# Designing a minibinder against a Sphingomonas PdaC domain protein

Target, a deacetylase PdaC domain-containing protein from Sphingomonas: MARDAAEARQEARKGSFPFRAYELQKTWKLVTNTPRFLSLSGNVYSYTGGAHGNPGSFGLVWDKAAKRRVGPKAVFVSDAALQAAVGQAFCDRLNAIRTQRRGEAPGHDGPFDACPKIGELTVLLGSSNRNRINRIGLIADPYVAGPYAEGEYEVTLPVTAAVLRAVKPAYRTAFDVAR

Starting design, a 68-residue minibinder: MRPLDAENGEFLFEADTEKEFKKFLKIVRKAFKALNYQVEIDGKRYKVFITGIKDEDSYFIMISLILL

Co-folded model of the target and the binder:
Amino acid sequence: MARDAAEARQEARKGSFPFRAYELQKTWKLVTNTPRFLSLSGNVYSYTGGAHGNPGSFGLVWDKAAKRRVGPKAVFVSDAALQAAVGQAFCDRLNAIRTQRRGEAPGHDGPFDACPKIGELTVLLGSSNRNRINRIGLIADPYVAGPYAEGEYEVTLPVTAAVLRAVKPAYRTAFDVAR
Amino acid sequence: MRPLDAENGEFLFEADTEKEFKKFLKIVRKAFKALNYQVEIDGKRYKVFITGIKDEDSYFIMISLILL
Repeated sequence: MARDAAEARQEARKGSFPFRAYELQKTWKLVTNTPRFLSLSGNVYSYTGGAHGNPGSFGLVWDKAAKRRVGPKAVFVSDAALQAAVGQAFCDRLNAIRTQRRGEAPGHDGPFDACPKIGELTVLLGSSNRNRINRIGLIADPYVAGPYAEGEYEVTLPVTAAVLRAVKPAYRTAFDVAR
Repeated sequence: MRPLDAENGEFLFEADTEKEFKKFLKIVRKAFKALNYQVEIDGKRYKVFITGIKDEDSYFIMISLILL
């Protein structure tokens, strides 16, 4: 299990030595800017010693009407509702990418054969027209859907009628079904 | 530059024009370079990261403070 910087700092204090990250990087990118929502994708990379660093992805949504930040998952009635709407499509797309990277289809019983659930994924809200959200980005950070060497997995899915029904009523007018 | 959001060490700003964006970005990068991209607030040290985000006529700057 990969450790984050907070765990490394805690262990350094227990060992009576100062915590130090050898490398730390944080960046943000625009996913989309619509009349209702500004949607951003963030990435952090930290290296505190050892064979690999610790990358992580984040979504950030700014609600222009409410003038406050909203978690990307919080626009949906629940993680379970979003899971029901996109889980199979995500799993199909993920397994196609797994097959390409691994050279063979995933099995059924291994640690990286199952498909992660929404709770394990970074959710991004996207748009092809900058007017309404009509795409859902799903990111599995390294070690979520495959070993570290396979890197991250990212799937972009359309907003369907089922996805729209999973969106909280207050936000539905900011979404549209993708063509 | 207009501040939009400040939560969890992420400070988001919006510029109306590319000229304003480039000017503000240059100013903040110069200021934080002078501080070696680190600040101390209430006895805690943070590393500072500055991201310029530009797409067509949308201009944003995110300043991230990450606890060391």

The site lay mostly on the target's β-strands. There, Leu24, Trp28, Leu30, Leu38, Leu40 and Trp62 offered nonpolar surface, alongside polar Asn33 and positively charged Lys26 and Arg69, while a loop supplied Arg130. The binder met them mainly with four strands of its own. All structures and outcomes here were computed, and none came from an assay.

## 1. E10M+L12A+I66L

Binder Glu10 formed a salt bridge with target Lys26 and hydrogen-bonded to target Trp28. Binder Leu12 touched target Leu40, and binder Ile66 lay against target Leu24 and Lys26. The takeaway for this candidate was that predicted binding deteriorated sharply. No reliable pose emerged. Losing both a charge pair and nonpolar bulk may explain this, but the three mutations could not be separated.

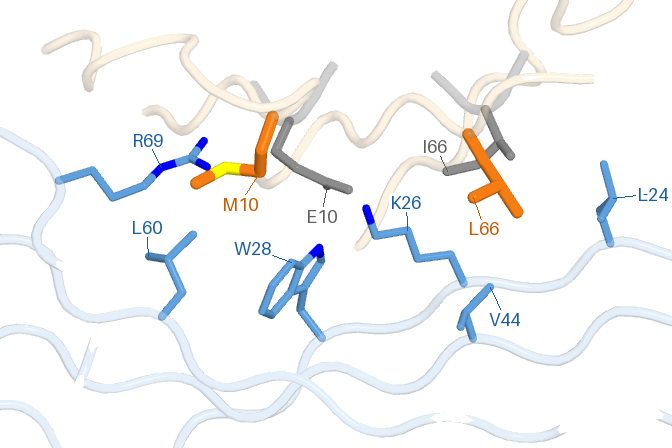
E10M and I66L near target Leu24, Lys26 and Trp28, with old side chains gray, new ones orange and target residues blue. These views use one predicted model apiece and draw its polar contacts as dashes; the discussion ignores those that don't recur across predictions.

## 2. F60G

Binder Phe60, on strand 5, rested against target Asn33 and Leu38. Put simply, F60G made the modelled binder stick far less tightly. It could no longer be placed with confidence. Glycine removes the whole side chain and tends to destabilize strands, and either effect could have mattered.

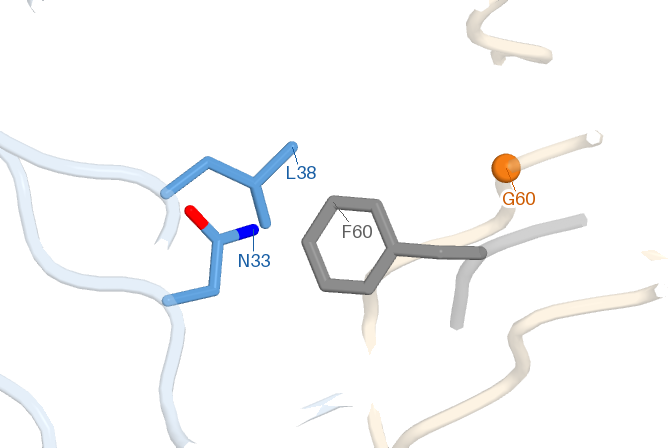
F60G beside target Asn33 and Leu38.

## 3. F60N

The same binder ring, next to target Asn33 and Leu38, became a small polar amide. Following F60N, the binder was expected to bind much more weakly. Its position on the target was again uncertain. Since restoring a side chain was not enough, the position probably needed a large one that could cover the leucine.

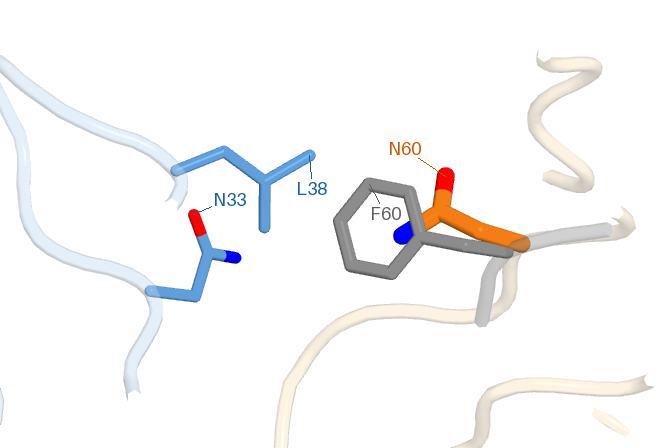
F60N laid onto the earlier pose, with target Asn33 and Leu38.

## 4. D5E+E10F+L12W

Binder Asp5, on strand 1, touched target Trp62 and paired with target Arg69. It lengthened, while binder Glu10 (by target Lys26 and Trp28) and binder Leu12 (by target Leu40) became aromatic. The combination was predicted to be highly detrimental to binding. It yielded no dependable pose; crowding and the missing charge were both plausible causes.

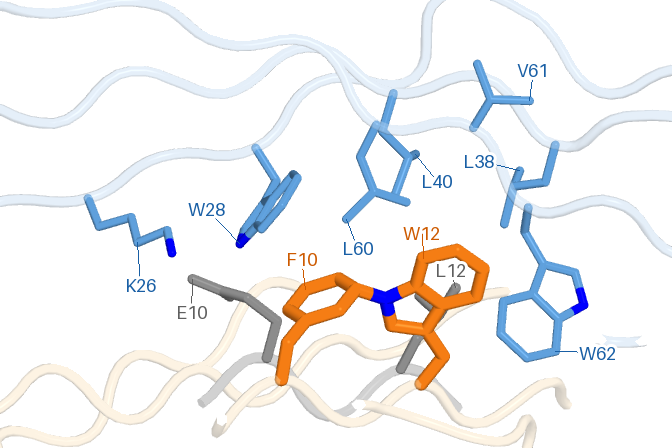
E10F and L12W among target residues including Lys26, Trp28, Leu40 and Trp62.

## 5. F60Y

This mutation added a hydroxyl to the binder ring that touched target Asn33 and Leu38. Per the model, F60Y probably enhanced recognition of the target, and it was carried forward. Tyr60 kept the Leu38 contact but lost Asn33, while binder Leu12 reached target Trp62. Tyrosine preserved the aromatic bulk that glycine and asparagine lacked, but no new hydrogen bond explained its advantage over phenylalanine.

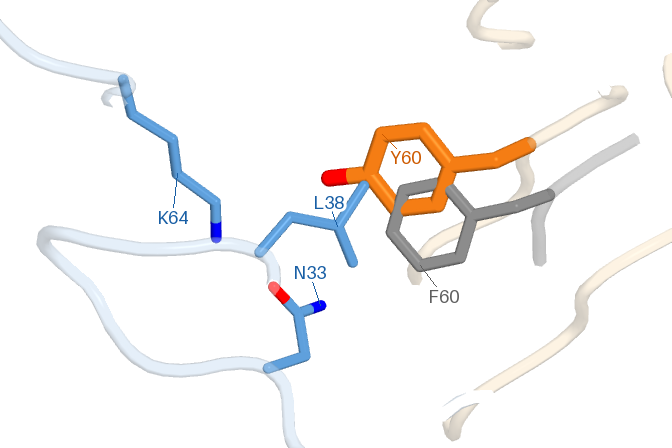
F60Y with target Asn33, Leu38 and Lys64.

## 6. E10K+D55Q

Binder Glu10 paired with target Lys26, contacted target Trp28 and now also hydrogen-bonded to target Arg69 through the backbone. Binder Asp55 touched target Leu30 and paired with target Arg130. Here, predicted binding fell steeply from the best design so far. The model found no convincing arrangement. Reversing one negative charge and erasing another probably suited this basic surface poorly.

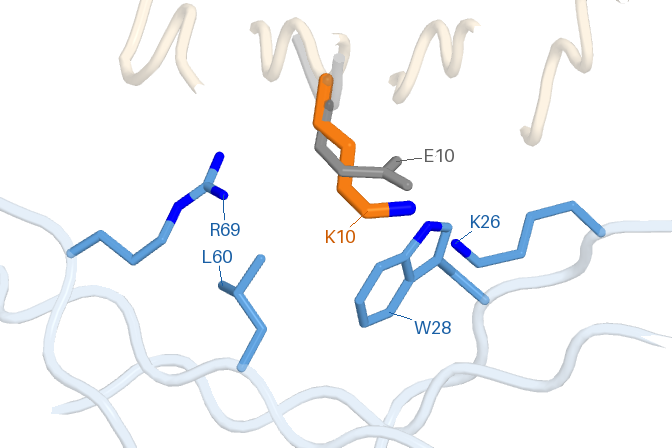
E10K laid onto the earlier pose, near target Lys26, Trp28 and Arg69.

## 7. L4E

Binder Leu4, on strand 1, lay against target Trp62. In short, L4E loosened the binder's predicted grip. The pose shifted, and Glu4 formed a salt bridge with target Arg3. Despite some new contacts elsewhere, binder Asp5 stopped packing against target Trp62 and Arg69, and binder Glu7 lost its salt bridge to Arg69. The new charge pair apparently did not repay those losses.

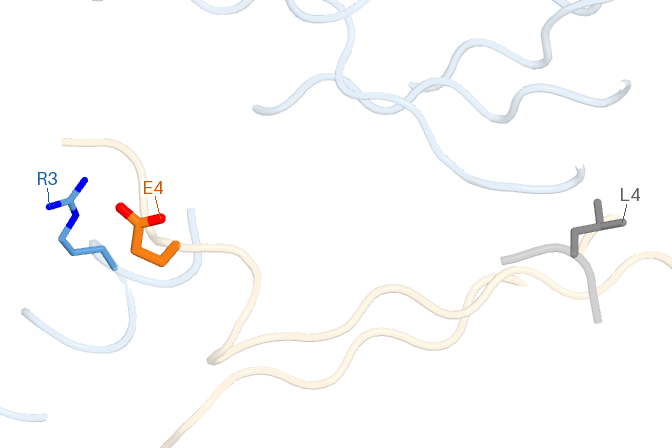
L4E with target Arg3, the old binder laid onto the new pose.

## 8. L4F+D5S

Binder Leu4 and Asp5 both touched target Trp62, and Asp5 also paired with target Arg69. With L4F+D5S, the binder was expected to bind less tightly. Both new residues still met Trp62, and Phe4 added target Lys64. However, Arg69 lost its salt bridges to binder positions 5 and 7 and its backbone hydrogen bonds to positions 7 and 10, which probably outweighed the extra packing.

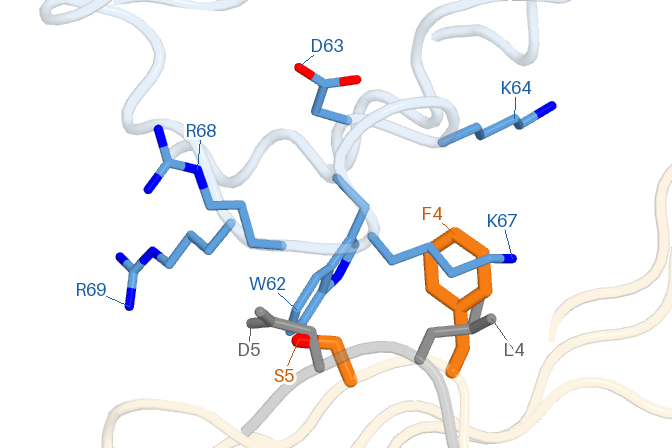
L4F and D5S near target Trp62, Lys64 and Arg69.

## 9. L4W

Binder Leu4, the neighbor of target Trp62, became the largest aromatic residue. L4W was predicted to harm binding severely. Trp4 held no consistent target contact, binder Asp5 left Trp62, and binder Glu7 and Glu10 each lost a bond to target Arg69. All three candidates that replaced Leu4 had disturbed the Arg69 contacts, suggesting that leucine helped seat strand 1.

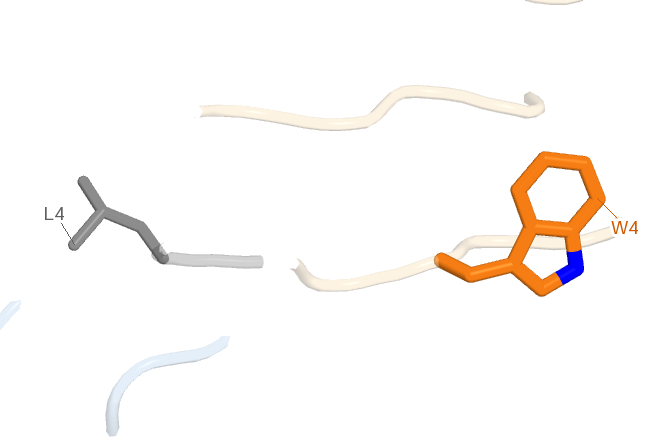
L4W, with the old binder laid onto the new pose and no target residue close enough to draw.

## 10. E10M+K47R+F49R

Binder Glu10 engaged target Lys26, Trp28 and Arg69. On binder strand 4, Lys47 touched target Leu24, and Phe49 covered target Leu24, Gln25 and Lys26. Per the model, these mutations probably impaired recognition greatly. Met10 packed against target Trp28, Leu60 and Arg69 but could not form a salt bridge. Arg47 only grazed the target, and Arg49 kept just Gln25. Uncovering Leu24 and making the binder more positive near Lys26 may both have hurt.

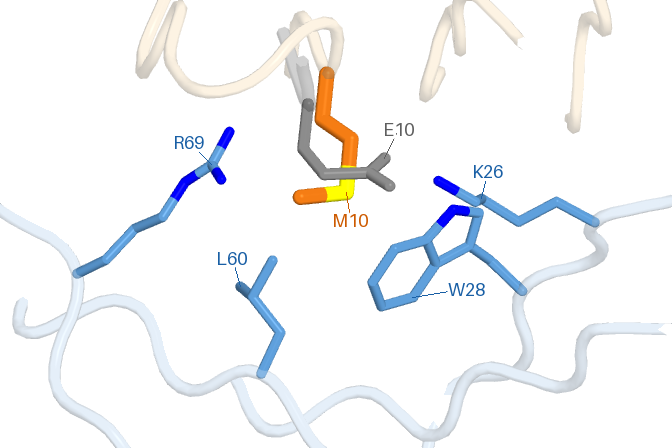
E10M with target Lys26, Trp28, Leu60 and Arg69.

## 11. F49L+Y60F+L68I

Binder Phe49 spanned target Leu24 through Lys26, binder Tyr60 met target Leu38, and the binder's terminal Leu68 brushed target Leu24. The result was a decline in predicted binding. Leu49 retained only Lys26, Phe60 regained target Asn33, and Ile68 grazed target Ala6 and Arg9. Undoing F60Y probably contributed, and the smaller side chain at 49 may have too.

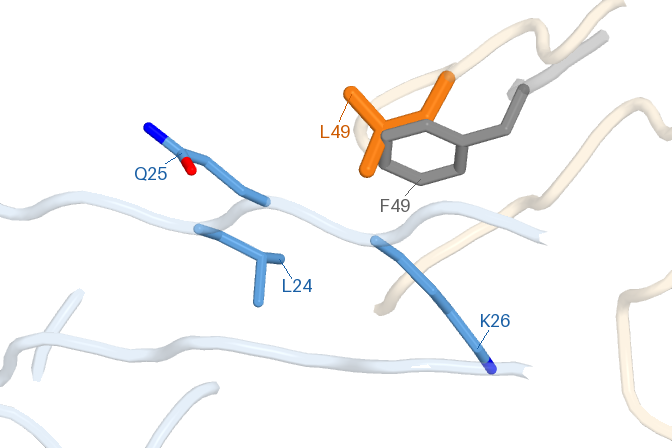
F49L with target Leu24, Gln25 and Lys26.

## 12. K19E+S64D

Binder Lys19, in a helix, had no lasting target contact, while binder Ser64, on strand 5, hydrogen-bonded to target Trp28. Put simply, K19E+S64D made the modelled binder stick more tightly, and both mutations were kept. Asp64 preserved the hydrogen bond and added a salt bridge to target Lys26. Binder Glu10 traded its hydrogen bonds for a salt bridge to target Arg69. Aspartate suited the adjacent lysine and tryptophan, although Glu19, still out of contact, might also have helped through overall charge.

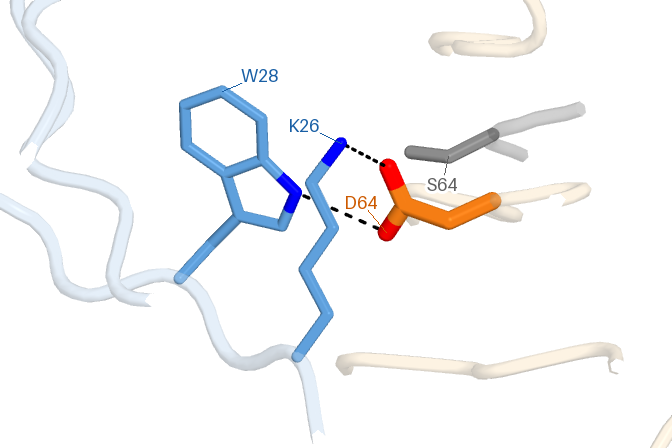
S64D with target Lys26 and Trp28.

## 13. E10D+L12E

Binder Glu10 now bridged target Lys26 and Arg69, and binder Leu12 lightly touched target Leu38 and Trp62. Following E10D+L12E, binding was expected to be far weaker. No trustworthy pose remained. Aspartate may have been too short to reach both partners, or Glu12 may have put a charge against nonpolar surface.

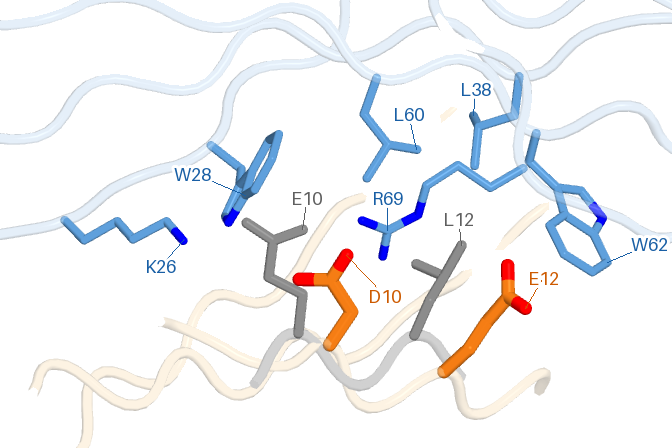
E10D and L12E laid onto the earlier pose, near target Lys26, Leu38, Trp62 and Arg69.

## 14. A15F+K22E+S58T

Binder Ala15 and Lys22 made no stable target contacts, and binder Ser58 hydrogen-bonded to target Asn33. This set was predicted to benefit binding, and all three mutations joined the best design so far. Thr58 kept the hydrogen bond and added packing against target Leu30 and Asn33, plausibly through its extra methyl group. Phe15 and Glu22 stayed out of contact, but indirect contributions could not be excluded.

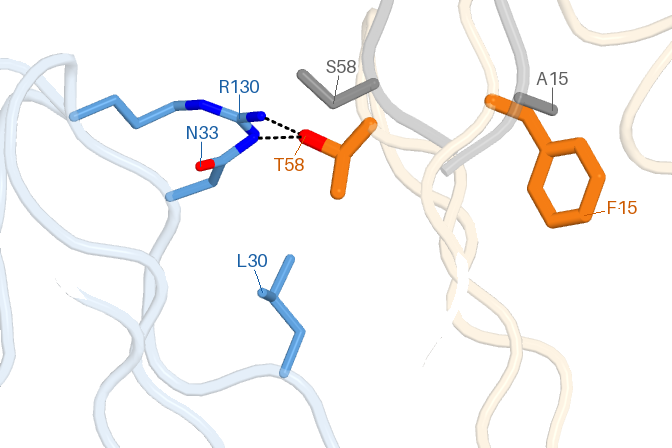
S58T and A15F, with target Leu30, Asn33 and Arg130.

## 15. E10F+L12M

Binder Glu10 now formed salt bridges with target Arg13, Lys26 and Arg69, while binder Leu12 skimmed target Leu38 and Leu40. Per the model, E10F+L12M probably impaired recognition. The pose moved, with Phe10 against target Leu60, Trp62 and Arg69, and Met12 against Trp62. The added nonpolar contact apparently could not replace the lost salt bridges.

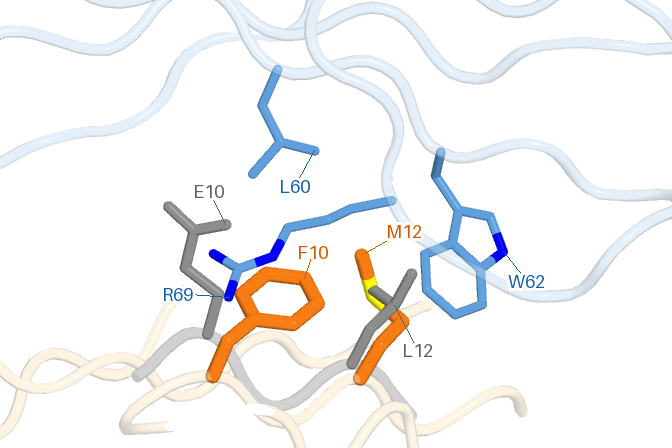
E10F and L12M with target Leu60, Trp62 and Arg69, the old binder laid onto the new pose.

## What this target wants from a binder

Candidate 14 was the best overall. It carried A15F+K19E+K22E+S58T+F60Y+S64D and was predicted to bind far better than the start, with a confidently modelled interface.

Final design: MRPLDAENGEFLFEFDTEEEFEKFLKIVRKAFKALNYQVEIDGKRYKVFITGIKDEDTYYIMIDLILL

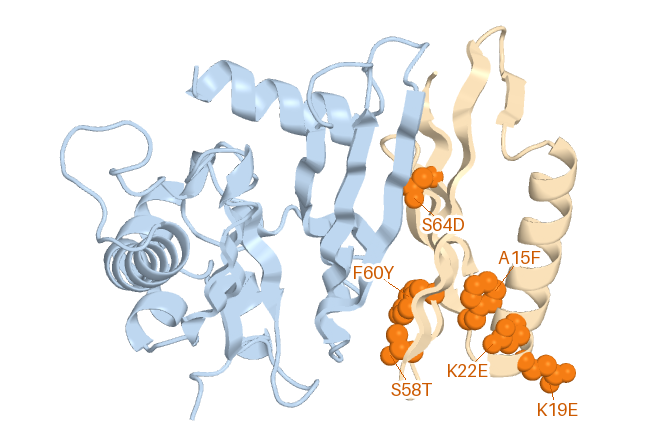
The final complex, with the target pale blue, the binder pale orange and side chains changed from the start as orange spheres.

The predictions favored acidic binder residues facing the target's basic ones: Asp5 and Glu7 at Arg69, Asp55 at Arg130, Asp64 at Lys26, and Glu10 among Arg13, Lys26 and Arg69. Every candidate that replaced Glu10 fared worse, though it was never mutated alone.

Between these charges, they favored well-fitted packing: binder Leu4 on target Trp62, binder Phe49 over target Leu24 through Lys26, and an aromatic ring at binder position 60, preferably tyrosine, on target Leu38. The best design also placed hydrogen-bonding side chains at binder positions 58 and 64, facing target Asn33 and Trp28.

The predictions argued against small residues at binder position 60 and against added bulk or charge at position 4. On the less direct evidence of combined mutations, they also disfavored replacing Leu12 or Phe49, adding positive charge near target Lys26, and trading salt bridges for nonpolar contact.